Fitting a minibinder to a helical face of a plant cullin domain

A protein surface rich in leucine, valine and phenylalanine, with charged residues around it, poses two problems. A binder must cover the nonpolar side chains without crowding them, and it must also suit their polar neighbors. Here that surface belongs to a cullin N-terminal domain-containing protein from Coptis chinensis, and the binder has 82 residues and meets it with two helices. All structures and changes in binding are computed, not measured.

Target sequence: MKLEPLKNVGLLCFHDLVYEKVKVSVKDVVICLINREREGELIDRALLKDVSDVFVEMGMGGMYCYENDFEAALLDDTSTYYCIKGNKWIEEDSCELYMLKVEECLRLEKDRVLSYLHSSSEQKVLERVQQQLYVKLQTRQCLENERSQLENEHSRLLFSSLRID

Starting binder: DEEEEEAEEEMFEFLDGFMKKLLKILEAYLEEDRKKEDDEDDDDDDDEEEKEGERAPVMMPELKEMREEVRRKLRRYAREQR

Backbone model:
């Protein structure tokens, strides 16, 4: 028996009989667990690595299954997750604290990819996090500059109206 | 041929490893759903075939059938190469 033809047949059988029937449910569960981990819950990273590797192996040398059946949804979910988080943090935190949270998110997301995702996802995930969080920061800095200019004008007018000035 | 049977069994054990990983992550998710149903179905008794105390799902019945179909196809392929 030649091992390579048997392996190809086995992977195709598994792909057609099992993977295609469960891949959506598996993807949904993995993304749910990733979001739980983002919220601070402990998860079984070794299991997530094993499942991520199944998505890669189903491509049989290519990345099509991983990218289409898992990564696309992960990236969309990552954008949604950090859009919501950024909206909350931009209202609650100073600019400096917000930047510290952004840097921490980037570090944690990079660690996540290194721990249980395929390395090709790293840049894509980090770009989605940056897109969601930096846009809000830039908007806030623009609004804070306008507010600071108005407050400086009010303080200057107040000082000019005080009898000590 | 013993050598071919060993290769065939090694391939099935490799694929069975994938099956177990997928089952493990799906069962964790299903247990969350069943805990919620159990809170609502306290009087869900075992008048049915799912007799009951069987709230510890080890493997989904559909996955068991898929596992056996994979095994059958691998055995068929191995026979055809002989």
């Amino acid at each position: 028996m030649k091992l390579e033809p048997l392996k190809n047949v086995g992977l195709l059988c598994f792909h057609d009989l099992v993977y295609e029937k469960v891949k959506v449910s598996v993807k949904d569960v993995v993304i749910c667990l990733i979001n739980r981990e983002r919220e601070g819950e402990l998860i079984d990273r070794a299991l997530l690595k094993d499942v991520s590797d199944v998505f890669v192996e189903m491509g049989m040398g290519g990345m099509y299954c991983y990218e289409n059946d898992f990564e696309a949804a992960l990236l969309d979910d990552t954008s949604t997750y950090y859009c919501i988080k950024g909206n909350k943090w931009i209202e609650e935190d100073s600019c400096e604290l917000y930047m510290l949270k952004v840097e921490e998110c980037l570090r944690l997301e990079k660690d996540r990819v290194l721990s249980y995702l395929h390395s090709s996802s790293e840049q894509k995930v980090l770009e989605r996090v940056q897109q969601q969080l930096y846009v809000k920061l830039q908007t806030r800095q623009c609004l804070e500059n306008e507010r600071s200019q108005l407050e400086n004008e009010h303080s200057r007018l107040l000082f000019s109206s005080l009898r000590i000035d | 041929d013993e050598e071919e049977e060993e290769a065939e069994e090694e391939m099935f054990e490799f694929l069975d490893g994938f099956m177990k990983k997928l089952l493990k992550i799906l069962e964790a998710y299903l247990e969350e759903d069943r805990k919620k149903e159990d809170d609502e179905d306290d009087d869900d008794d075992d008048d049915e075939e799912e007799k009951e105390g069987e709230r510890a799902p080890v493997m989904m019945p559909e996955l068991k059938e898929m596992r056996e179909e994979v095994r059958r196809k691998l055995r068929r392929y191995a026979r055809e190469q002989r």

Each candidate is made from the best design so far, called the reference, and compared with it. Mutations always belong to the binder, and target residues are identified as such. Because mutations arrive in groups, explanations are inferences.

The first candidate combines F14H, E69A and K73Y. Binder F14 grazes target L11, E69 lies against target L17, and K73 covers target C13 and L17. The predicted effect is positive, and this becomes the reference. Y73 packs against target V9 and C13, while H14 and A69 contribute little contact. An aromatic ring may suit this nonpolar patch, though its share of the gain is unknown.

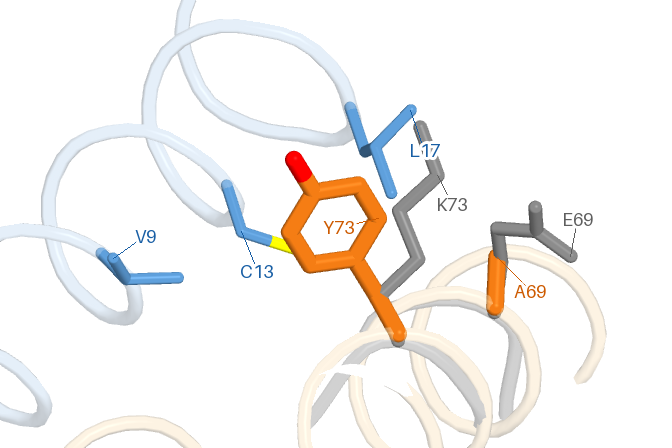
K73Y and E69A near target V9, C13 and L17, with old side chains in gray, new ones in orange and target residues in blue. These views use one predicted model apiece and draw its polar contacts as dashes; a bond that most other predictions lack is treated as absent in the text.

Next come F18Q and Y29G. F18 rests on target F14, V54, E57 and M58, and Y29 on target V29 and C32. The modelled interaction gets stronger, so both mutations are kept. Q18 still lies against target F14 and V54, and both it and binder H14 now hydrogen-bond to target E57. G29 makes little contact. Polar partners for the glutamate plausibly outweigh the lost rings.

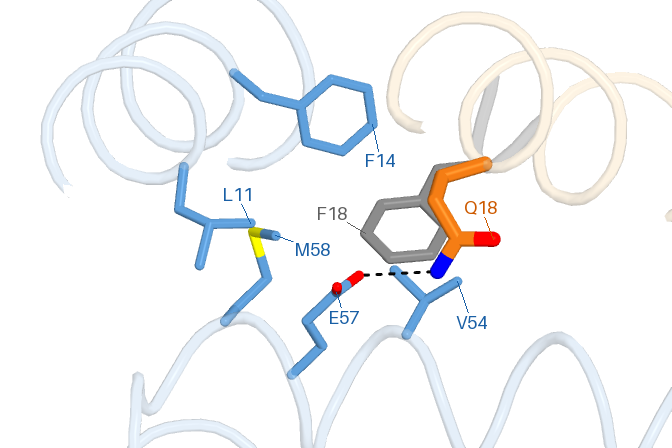
F18Q among target F14, V54, E57 and M58.

M11R, H14F and K36R alter a methionine on target K7, G10 and L11, the histidine bonded to target E57, and a lysine near target R36. The predicted effect is strongly negative. R11 retains only target K7, a like charge, and F14 cannot supply the hydrogen bond. Either could be costly.

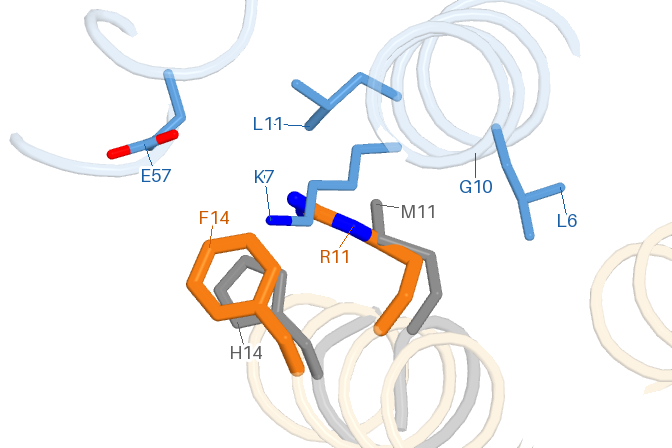
M11R and H14F near target K7, G10, L11 and E57.

In E4N, A7G and Y77E, the original E4 touches target M1, A7 skims target L3 and L6, and Y77 covers target L6 and V9. The combination is predicted to be damaging. Neither N4 nor E77 holds a steady contact. Glutamate is a poor cover for nonpolar residues, and glycine may loosen the helix.

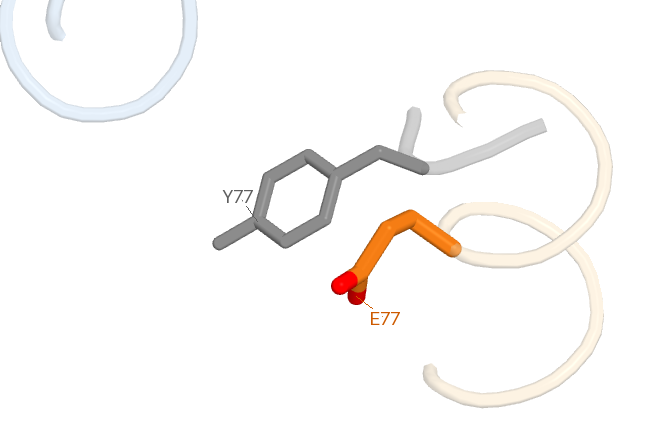
Y77E with the old binder laid onto the new pose, and no target residue close enough to draw.

Another candidate carries L22Y, A69W and Y77V. L22 sits among target F14, V26 and V54, A69 brushes target L17, and Y77 lies on target L6 and V9. The modelled interaction gets much weaker. Y22 reaches target Y19, V22 and V51 but leaves target F14, W69 finds no lasting partner, and V77 loses target L6. Tyrosine may be too bulky at 22, however much it touches.

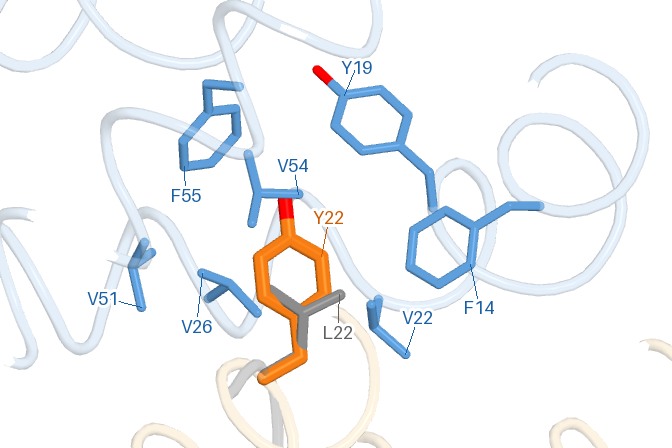
L22Y among target F14, Y19, V22, V26, V51 and V54.

L22M and L26D are then paired with Y77V. Alongside the contacts of L22 and Y77 just described, L26 packs against target V22, S25 and V26. The predicted effect is severely negative. The complex is too uncertain for contacts to be read, although placing aspartate against valines would be expected to cost binding.

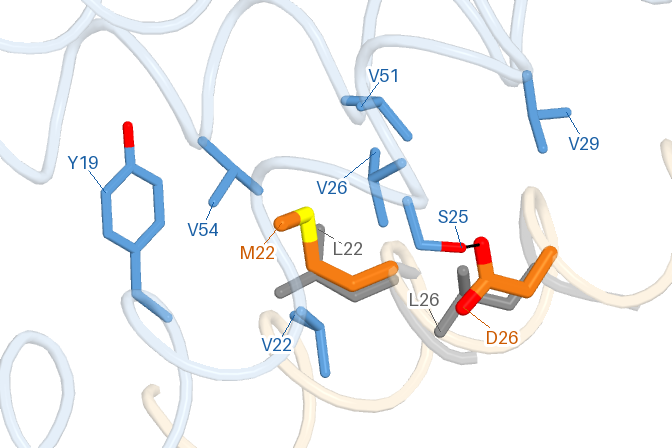
L22M and L26D near target V22, S25, V26 and V54.

M11L, E32A and L63F follow. M11 contacts target K7, G10 and L11, while L63 has no regular partner. E32 touches target L33 and forms a salt bridge with target R36, but also lies near the like charge of target E41. This set is predicted to be advantageous and becomes the reference. L11 settles on target L6 and K7, and F63 reaches target V22. A32 gives up both the salt bridge and the repulsion. Better nonpolar packing may explain the gain.

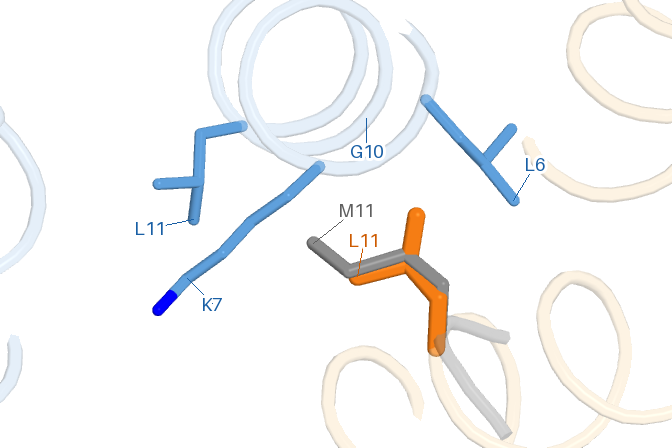
M11L beside target L6, K7, G10 and L11.

E8L and K36R change a glutamate that grazes target L6 and a lysine with no steady contact. The pair is predicted to be tolerated but brings no clear gain, so the reference stays. L8 packs against target L6 and R36 remains unengaged, suggesting that these peripheral positions matter little.

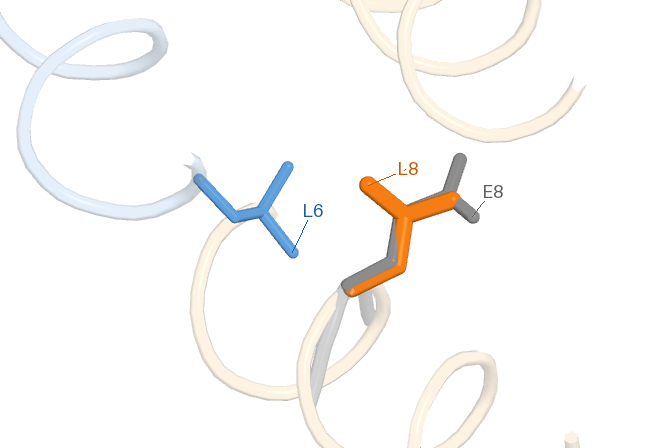
E8L beside target L6.

With M19V, K24I and A32V, the starting contacts are M19 on target F14 and V18, K24 on target L47, and A32 lightly on target R36. The modelled interaction weakens sharply. V19 and I24 keep the same partners, although binder L22 loses target F14. The contacts hardly explain so large a drop, but all three new side chains are beta-branched, which helices tend to disfavor.

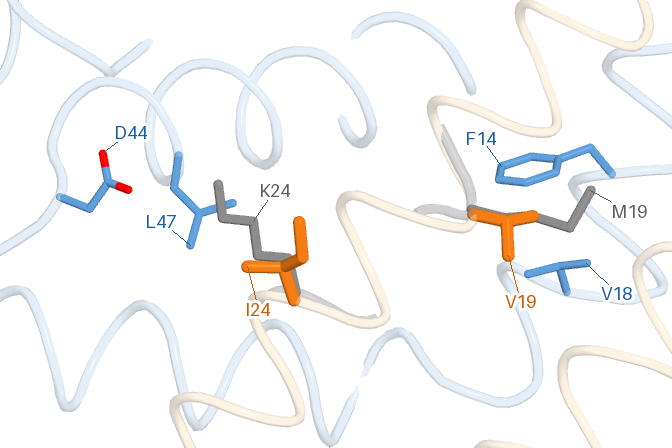
M19V and K24I near target F14, V18 and L47.

The next candidate has L15F, I25A and A32S. L15 covers target G10 and F14, I25 nestles among target V26, V29, V30, L47 and V51, and A32 skims target R36. The predicted effect is negative. F15 adds target L11 and S32 changes little, but A25 retains only target L47, probably leaving a hydrophobic hollow unfilled.

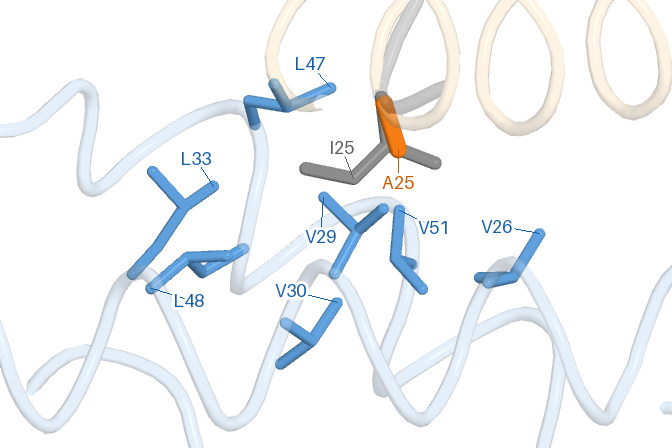
I25A among target V26, V29, V30, L47 and V51.

K21E, G29N and A32L replace a lysine against target D50 and two small residues that brush target V29 and R36. They are predicted to be very damaging. N29 and L32 pack more closely against those partners, but E21 puts a negative charge beside target D50, making repulsion a likely contributor.

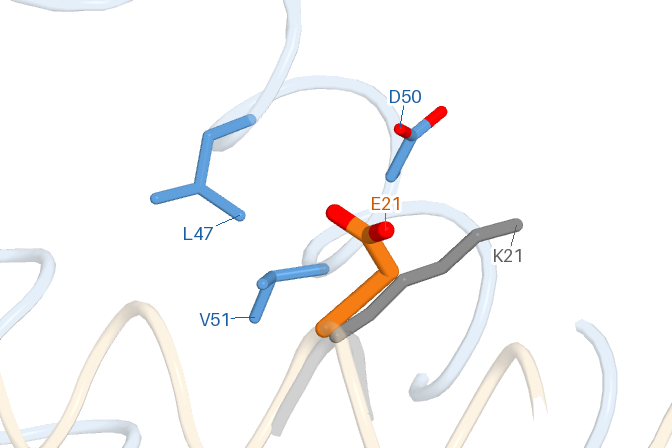
K21E near target L47, D50 and V51.

L26I, F63W and Y77R involve the leucine on target V22, S25 and V26, the phenylalanine on target V22, and the tyrosine on target L6 and V9. The modelled interaction gets weaker. I26 keeps its partners, whereas W63 loses its contact and R77 only grazes target K2 and P5. Binder M66 and V70 also lose packing, which suggests that the second helix sits less well.

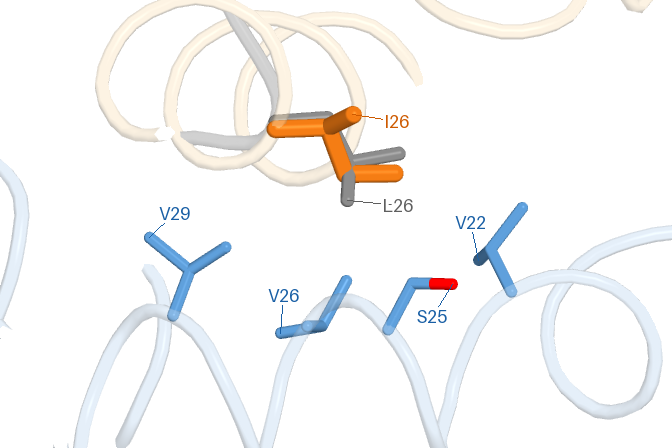
L26I beside target V22, S25 and V26.

E8L returns with L11M and M19N. E8 skims target L6, L11 lies on target L6 and K7, and M19 covers target F14 and V18. The predicted effect is negative. L8 and M11 both gain contact, but N19 loses target V18. A short polar side chain probably serves that patch poorly.

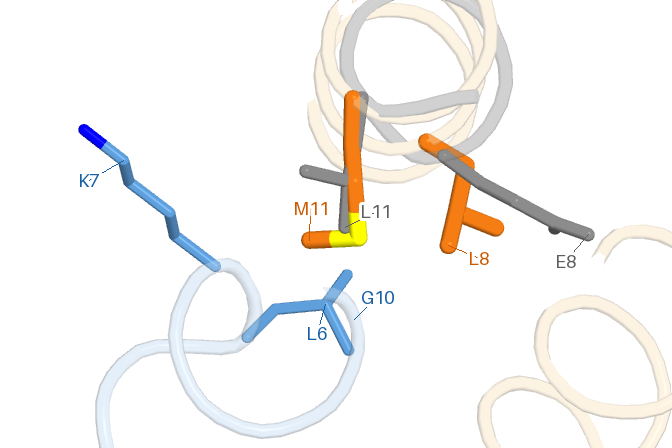
L11M and E8L near target L6, K7 and G10.

In H14Q, M19F and L74H, H14 is bonded to target E57, M19 rests on target F14 and V18, and L74 lightly touches target L6 and G10. This combination is predicted to be damaging. F19 keeps its partners and H74 meets target L6, but Q14 lets go of the glutamate. Binder F63 and M66 lose their packing too, perhaps displaced by the new ring at 19.

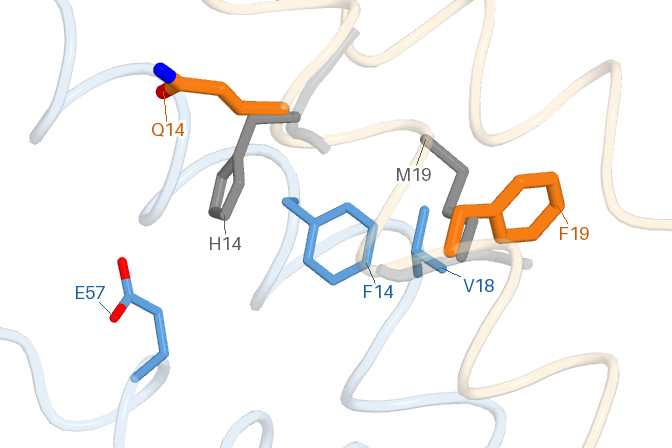
M19F and H14Q near target F14, V18 and E57.

L15R, K24Q and A32G change the residues on target G10 and F14, on target L47, and near target R36, respectively. The modelled interaction weakens. Q24 and G32 keep similar contacts. R15 forms a salt bridge with target E57, but binder H14 loses its hold there, so the new pairing may merely displace a useful one.

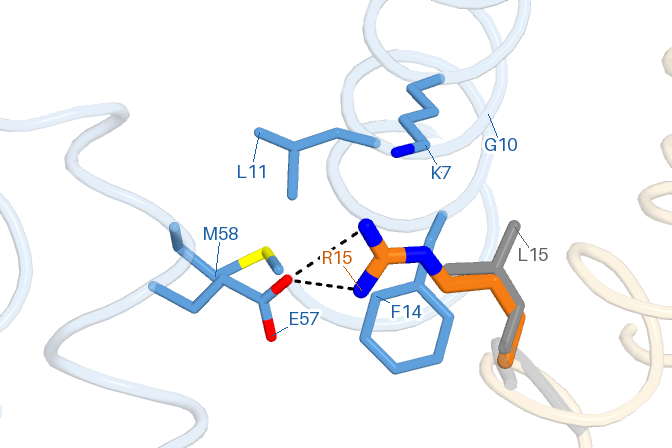
L15R near target G10, L11, F14 and E57.

H14N, A32Y and Y77L come next, at positions facing target E57, target R36, and target L6 and V9. A large negative effect is predicted. Y32 packs against target C32 and R36, but N14 loses the hydrogen bond and L77 loses target L6. Both replacements may lack the necessary reach.

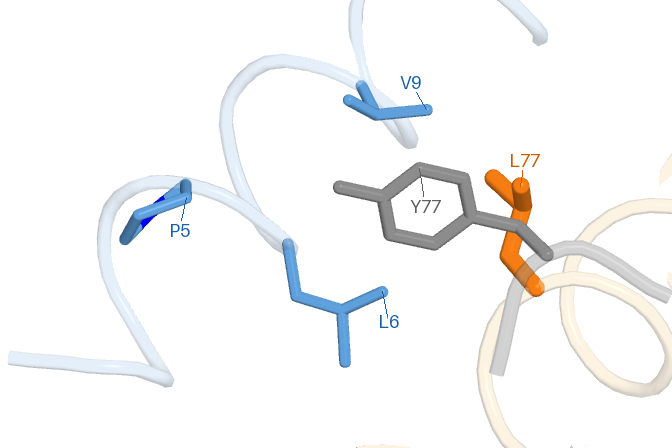
Y77L near target P5, L6 and V9.

L11R, M19G and I25V alter the leucine on target L6 and K7, the methionine on target F14 and V18, and the isoleucine in the valine-rich hollow. The modelled interaction becomes far weaker. R11 keeps its partners but brings positive charge to target K7, G19 leaves its patch nearly bare, and V25 loses target V29 and V30. Lost hydrophobic packing is a likely cause.

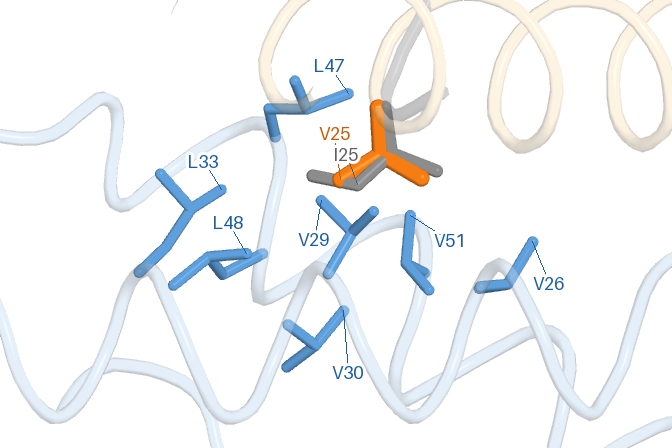
I25V among target V26, V29, V30, L47 and V51.

E8N, A32R and Y73Q replace two residues that graze target L6 and R36, and the tyrosine on target V9 and C13. The predicted effect is about neutral, and the reference is retained. N8 meets target L6, R32 meets target C32, and Q73 keeps only target C13. The ring at 73 therefore looks replaceable, at least in this combination.

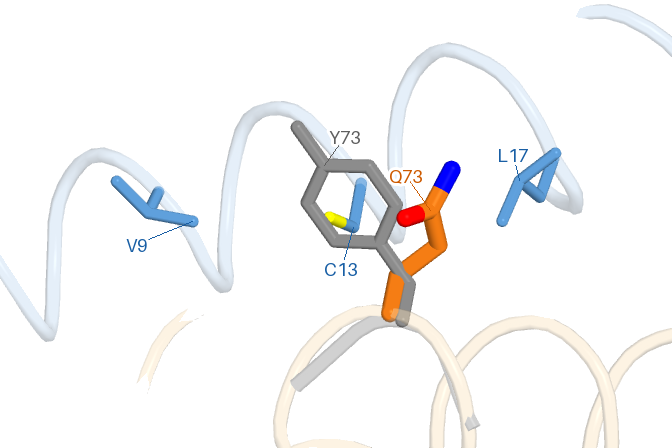
Y73Q near target V9, C13 and L17.

The best design overall is the reference established by M11L, E32A and L63F, which also carries F14H, F18Q, Y29G, E69A and K73Y. Its interface is modelled with confidence, and its predicted binding is far better than that of the starting binder.

Final binder: DEEEEEAEEELFEHLDGQMKKLLKILEAGLEADRKKEDDEDDDDDDDEEEKEGERAPVMMPEFKEMREAVRRYLRRYAREQR

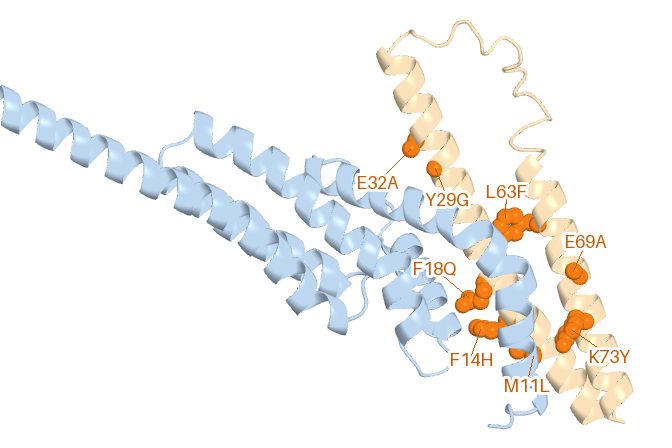
The final complex, with the target in pale blue, the binder in pale orange and the mutated side chains as orange spheres.

For this target, the predictions favor a first helix lined with medium-sized hydrophobic residues: L11 on target L6 and K7, L15, M19 and L22 around target F14, and I25 and L26 against the target's cluster of valines. They favor polar partners at the acidic edge, with H14 and Q18 hydrogen-bonding to target E57 and K21 beside target D50. On the second helix, the favored design places F63 on target V22, M66 on target V18 and K21, V70 on target C13 and L17, and Y77 on target L6 and V9. Every candidate that replaces H14, M19, I25 or Y77 in this arrangement fares worse, though always with other mutations present. Positions 8, 36 and 73 appear more permissive.

The predictions argue against shrinking the side chains at 19 and 25, enlarging the one at 22, and putting arginine at 11 or 15 or an acid at 21, 26 or 77. They reward a fit of size and charge to each patch more reliably than added contact.